Fitting an antibody to a Bacillus nucleotidyltransferase domain

A surface that mixes positive charge, negative charge and exposed hydrophobic groups poses an awkward problem: a binder must cover the greasy parts without stranding the neighbouring charges away from water. Here that surface belonged to a nucleotidyltransferase domain-containing protein from the Bacillus cereus group, and the binder was an antibody Fv. Nothing was measured, and all structures and outcomes were computed predictions.

Target sequence: MNEKAQKELHTLVKQITNTNQEVVKVILFGSYAYGSPNEDSDFDLCVLVNDTVENVREIRKQIHLSVYEIMETPIDLMVYQVSKFKARASNVVTLEYKIDKEGVVLHGEQ

Starting antibody: VH: EVQLVESGGGLIQPGGSLRLSCAASGLTVSSYFMHWVRQAPGKGLEWVSVLRSSGVIRYADSVKGRFTISRNNSKNTLYLQMNSLRAEDTAIYYCARFRVRGDNSWGQGTLVTVSS VL: DIQMTQSPSSVSASVGDRVTITCRASQGTSDLLAWYQQKPGKAPQLLIYAVDSLESGVPPRFSGSGSGTDFTLTITSLQPEDFASYYCQQYDKRHRVTFGGGTKVEIK

Numbering runs sequentially along each chain and follows no antibody scheme. Binder residues are marked heavy or light, and unmarked residues belong to the target. The site ran from basic R57, R60 and K61, along a helix bearing H64, L65, Y68 and E69, into a loop with M71, E72 and P74. Each variant was made from, and compared with, the best design so far, called the incumbent.

The first variant combined heavy S53R with light L32A/Y49R/D92N. Light L32 had rested against H64 and Y68, light D92 had grazed Y68, and the other two had no stable contact. The predicted effect was strongly unfavorable for binding. No reliable pose emerged. Trimming the leucine may have removed useful hydrophobic surface, but the four changes could not be separated.

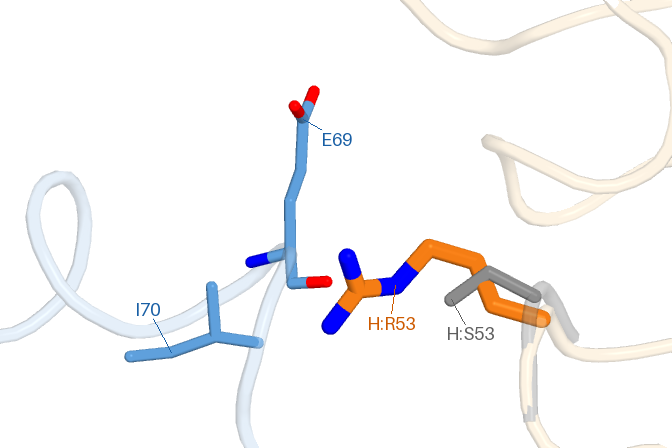
Heavy S53R is overlaid on the earlier pose near E69 and I70, with the old side chain gray, the new one orange and target residues blue. These views use one predicted model apiece and draw its polar contacts as dashes; the discussion ignores those that don't recur across predictions.

Light V51L lengthened a side chain that had no lasting contact with the target. The computed verdict was that binding worsened, so the starting design stayed. The variant could not be placed with confidence, leaving no contacts to explain the loss.

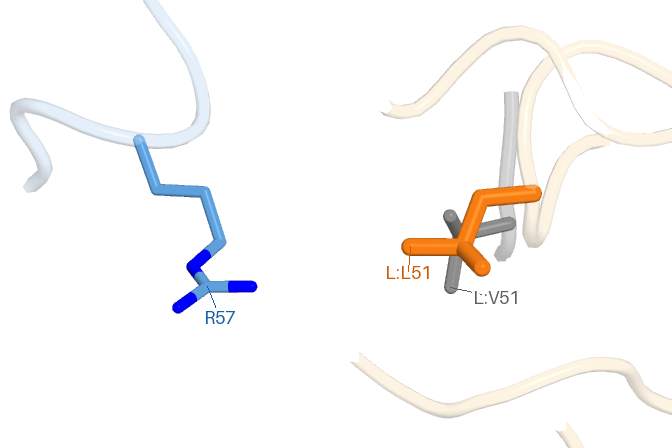
Light V51L is shown near target R57.

Next came heavy R101E with light D31E. The arginine had no regular partner, while the aspartate formed a salt bridge with R57. The binder bearing both was predicted to outperform the incumbent by far, and replaced it. Light E31 paired with R60, lay against K61 and hydrogen-bonded to H64, while light Y49 gained contact with L65 and light R94 with D42. Glutamate's extra methylene plausibly gave the acid better reach. Heavy E101 made no steady contact, although its charge reversal may also have contributed.

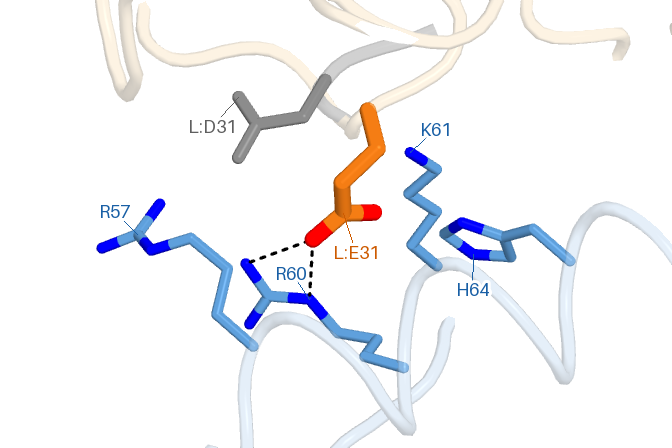
Light D31E is shown with target R57, R60, K61 and H64.

Heavy G55T put a branched side chain in CDR-H2, where the glycine had not engaged the target. Predicted affinity fell sharply, and the change was dropped. The threonine only brushed K4 and E39, the pose shifted, and the light chain lost contacts with K61, L65 and Y68. In this background, accommodating threonine seemed to cost contacts elsewhere.

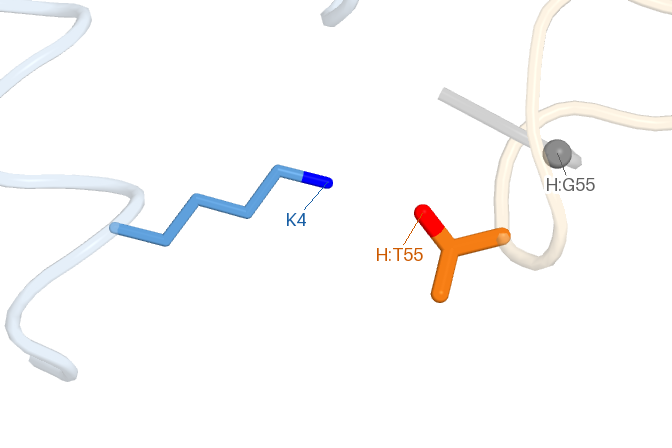
Heavy G55T is shown near target K4, with the old binder laid onto the new pose.

Heavy R99G was then combined with light E31D/Y91H/H95R. Heavy R99 had paired with E69, light E31 had met R60, K61 and H64, light Y91 had held Y68, and light H95 had no steady partner. The modelled effect was highly unfavorable. In a shifted pose, light H91 and light R95 both engaged Y68, but heavy G99 hardly reached E69 and light D31 kept only the R60 bridge. New salt bridges from other heavy arginines to E69 and E72 apparently did not compensate.

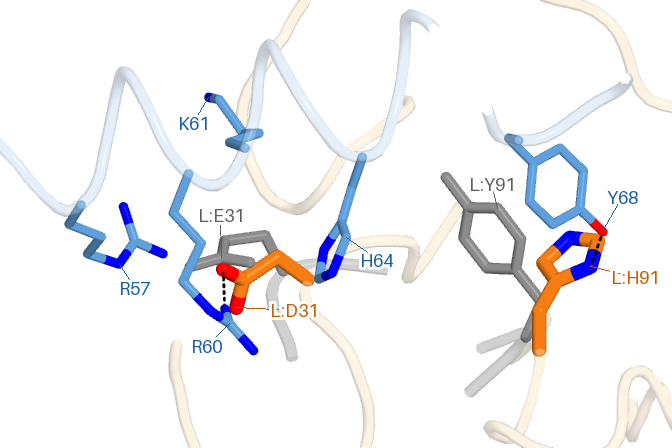
Light E31D/Y91H is shown with target R57, R60, K61, H64 and Y68.

Light A50E/Y91I altered an alanine nestled against K61 and L65, along with the tyrosine on Y68. Binding was computed to worsen greatly, and no dependable pose was found. Glutamate may have been too large or polar beside L65, and isoleucine could not offer a flat aromatic face. Either might have been responsible.

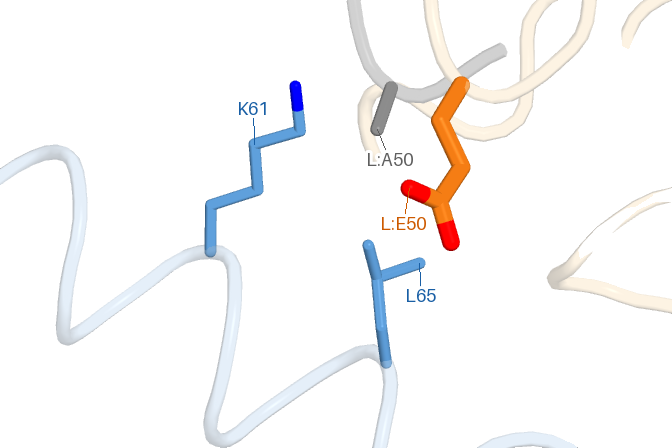
Light A50E is shown beside target K61 and L65.

Light Y49E exchanged a framework ring lying on L65 for an acid. This binder underperformed the incumbent in the prediction. The glutamate still touched L65, but heavy-chain contacts rearranged and salt bridges to D40 and E69 disappeared. A carboxylate, which is costly to strip of water, was probably a poorer neighbour for leucine.

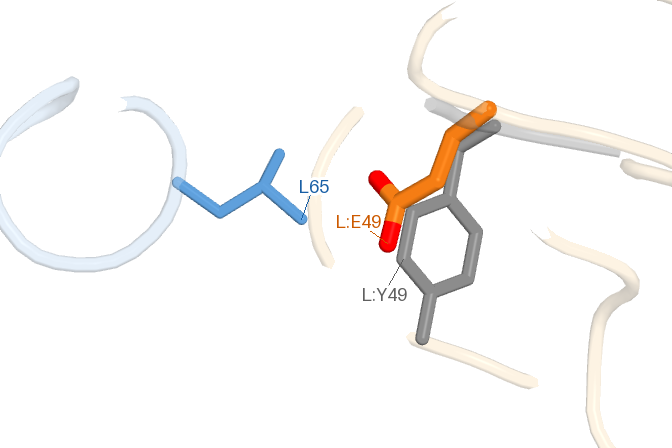
Light Y49E is shown beside target L65.

Light S53K replaced a CDR-L2 serine that hydrogen-bonded to K61. Predicted affinity went up, and the variant became the incumbent. The lysine formed a salt bridge with E58, despite sitting near the like charge of K61. The pose also moved, bringing light L32 onto L65 and heavy F33 onto E69 while breaking the bridge from light E31 to R60. The benefit could have come from the new ion pair or from this reseating.

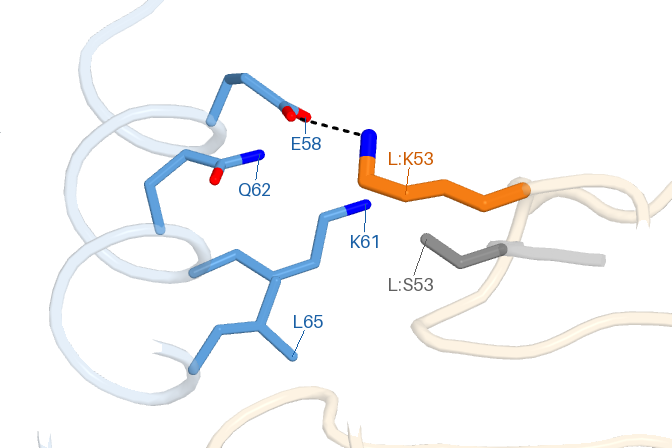
Light S53K is shown with target E58, K61, Q62 and L65.

Heavy V29I/G55T arrived together with light S30Y/K53Q. Neither heavy residue had a stable contact, light S30 touched H64, and light K53 lay between E58 and K61. The predicted effect was favorable, and all four changes were carried forward. Light Y30 spread across H64, Y68 and M71 and hydrogen-bonded to the backbone of I75, a good use of a ring with a polar tip. Heavy T55 hydrogen-bonded to E72, while heavy I29 and light Q53 had no steady partners. No single change could take the credit, but the threonine that had been harmful alone found a different contact in this setting.

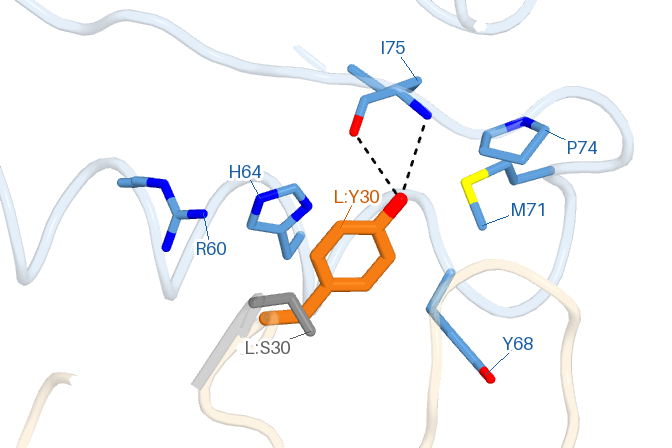
Light S30Y is shown with target R60, H64, Y68, M71, P74 and I75.

Light L32M/D52N changed a leucine touching H64, L65 and Y68, and an aspartate that paired with K61 close to E58. The computed verdict was much weaker binding. The methionine lost H64, the asparagine held nothing consistently, and the shifted pose broke the bond from heavy T55 to E72. Leucine's branched shape, the attraction to K61, or both probably helped seat the helix.

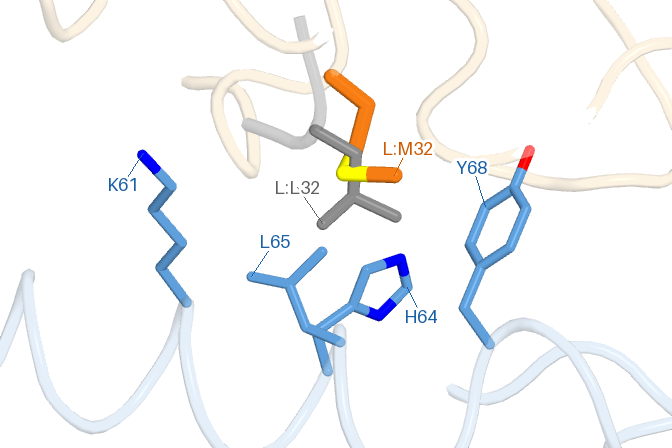
Light L32M is shown with target K61, H64, L65 and Y68.

Heavy T55G with light Y30S/E31D/Q53S restored four starting residues. Heavy T55 had bonded to E72, light Y30 had covered H64, Y68 and M71, light E31 had lain against R57 and K61, and light Q53 had been free. This binder was predicted to fall far short of the incumbent. Light D31 bridged to R57 and R60 and light S53 regained K61, but light S30 merely skimmed H64 and heavy G55 let go of E72. The added polar pairs seemed a poor exchange for the lost coverage.

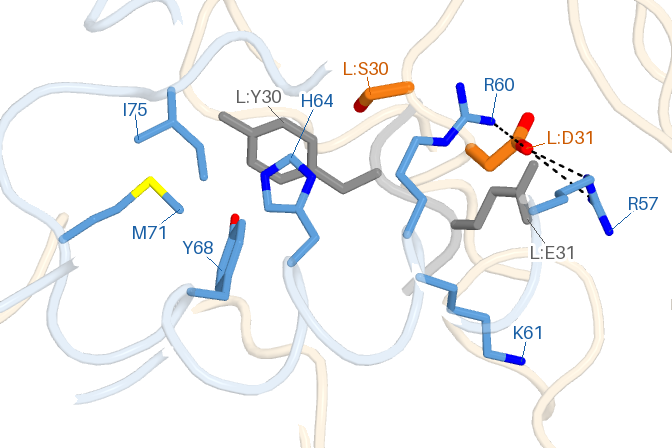
Light Y30S/E31D is shown with target R57, R60, H64, Y68 and M71.

Light Y30S/E31D alone replaced the same ring over Y68 and the same acid beside R57 and K61. Predicted affinity dropped steeply. In an altered pose, light S30 hydrogen-bonded to R60 and H64 and light D31 paired with K61, but neither reached Y68, M71 or I75. Shortening these two CDR-L1 side chains was thus enough for a large loss, although their separate shares remained unknown.

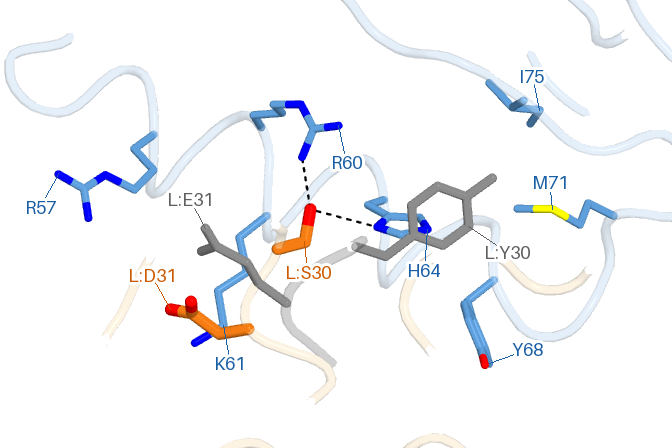
Light Y30S/E31D is shown among target R60, K61, H64, Y68, M71 and I75.

Heavy V100I with light Y91N/K93L/R94Q altered both CDR3 loops. Heavy V100 had touched L65, Y68 and E69, light Y91 had leaned on Y68, and light K93 and light R94 had each paired with D42 while resting on P74. The modelled effect was strongly unfavorable. Heavy I100 kept L65 and Y68, light N91 kept Y68 and light Q94 kept P74, but both D42 bridges vanished. Light L93 moved onto H64, Y68 and M71 as light Y30 lost much of its hold, suggesting competition for one patch.

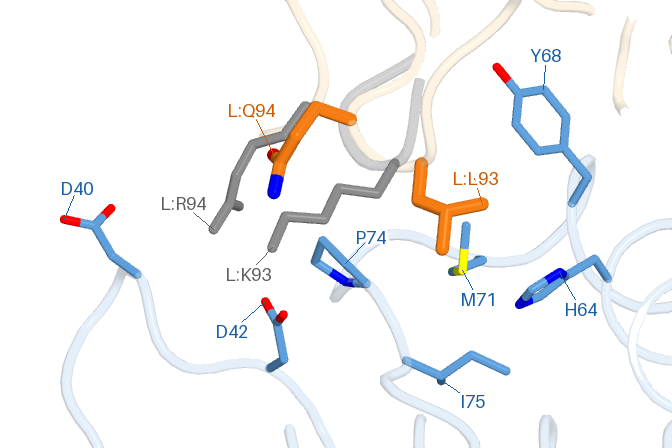
Light K93L/R94Q is shown with target D40, D42, H64, Y68, M71 and P74.

Light V51E/K93V changed a valine that scarcely met K61 and the lysine contacting D42 and P74. Binding was computed to worsen. Light E51 gained a salt bridge to K61, whereas light V93 retained only P74, and light Y30 slipped off Y68 and M71. The new ion pair apparently did not repay those losses.

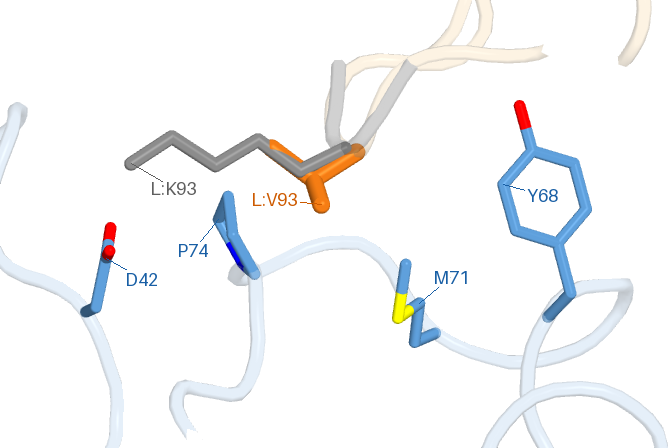
Light K93V is shown with target D42, Y68, M71 and P74.

Light Y30K/Y91F/D92E/R94S replaced three residues in contact with Y68, plus the arginine engaging D40, D42 and P74. The resulting binder was predicted to underperform the incumbent by a wide margin. Light F91 and light E92 preserved their Y68 contacts, but light S94 had no stable partner. Light K30 touched H64 and paired with D76, though close to positive R60. Losing the ring at light 30 and the arginine at light 94 seemed likelier causes than the two conservative changes.

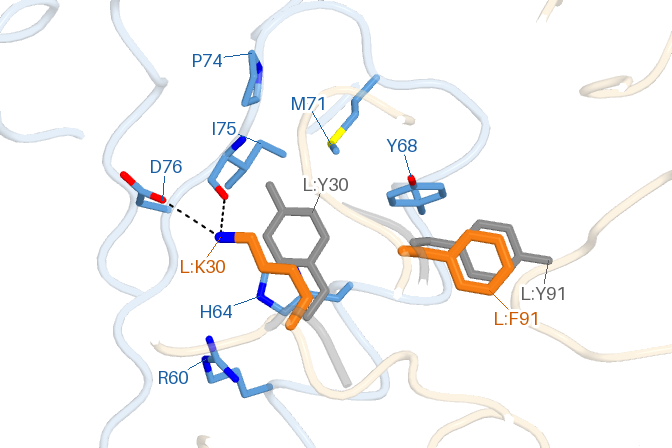
Light Y30K/Y91F is shown with target R60, H64, Y68, M71 and D76.

Light R96T shortened a CDR-L3 residue that made only glancing contact with Y68. Predicted affinity went down sharply. The threonine touched Y68 just as lightly, and heavy E101 lost a contact it had acquired with L65. These differences did not explain so large a result, though the arginine may have supported the loops' shape.

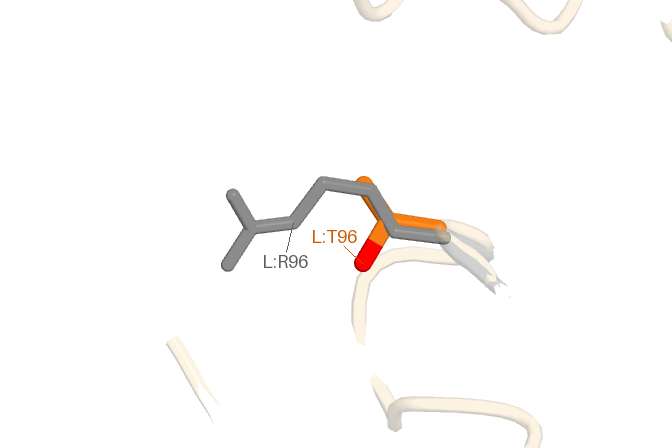
Light R96T is shown with no target residue close enough to draw.

Light E31P/A50L changed the glutamate lying on R57 and K61, and the alanine that touched L65 and bonded to K61 through its backbone. The predicted effect was unfavorable, and the incumbent stood. Light P31 kept only K61 and light L50 only L65, while heavy V100 and heavy E101 both lost L65. The larger leucine may have crowded them out, or proline may have distorted CDR-L1.

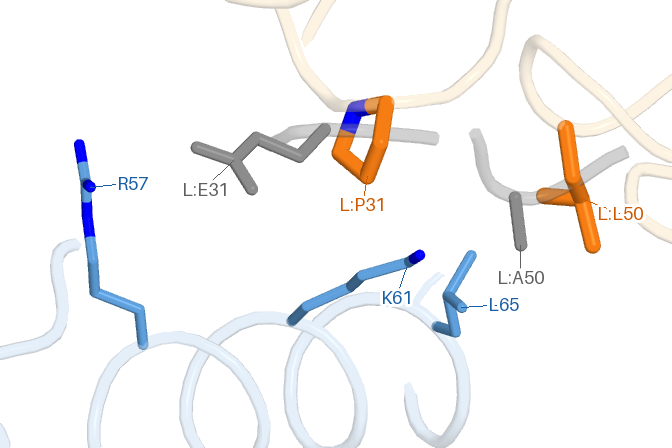
Light E31P/A50L is shown with target R57, K61 and L65.

The best design overall carried heavy V29I/G55T/R101E and light S30Y/D31E/S53Q. It was predicted to bind far better than the start, with a confidently modelled interface.

Its sequence: VH: EVQLVESGGGLIQPGGSLRLSCAASGLTISSYFMHWVRQAPGKGLEWVSVLRSSTVIRYADSVKGRFTISRNNSKNTLYLQMNSLRAEDTAIYYCARFRVEGDNSWGQGTLVTVSS VL: DIQMTQSPSSVSASVGDRVTITCRASQGTYELLAWYQQKPGKAPQLLIYAVDQLESGVPPRFSGSGSGTDFTLTITSLQPEDFASYYCQQYDKRHRVTFGGGTKVEIK

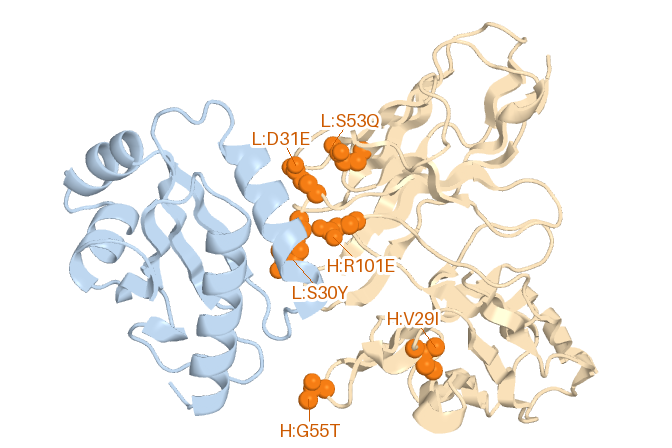
The whole final complex is shown with the target pale blue, the binder pale orange and side chains that differ from the start as orange spheres.

For this target, the predictions favored close hydrophobic coverage of H64, L65, Y68 and M71. That came from tyrosines at light 30 and light 91, leucine at light 32, histidine at light 95, valine at heavy 100 and a small alanine at light 50. Around this centre they favored matched charges: light E31 and light D52 toward the basic stretch around K61, heavy R99 toward E69, and the long basic side chains of light K93 and light R94 across P74 toward D42. Heavy T55 offered E72 a hydrogen bond, but only alongside other changes. Most of these preferences came from grouped changes, so they were firmer as a pattern than position by position.

The predictions disfavored shortening light 30 and light 31 together, enlarging light 50, putting an acid at light 49, and giving up the D42 salt bridges. They also cautioned against treating a residue such as light R96 as expendable because it scarcely met the target, and against accepting a new salt bridge at the expense of packing around Y68 and M71.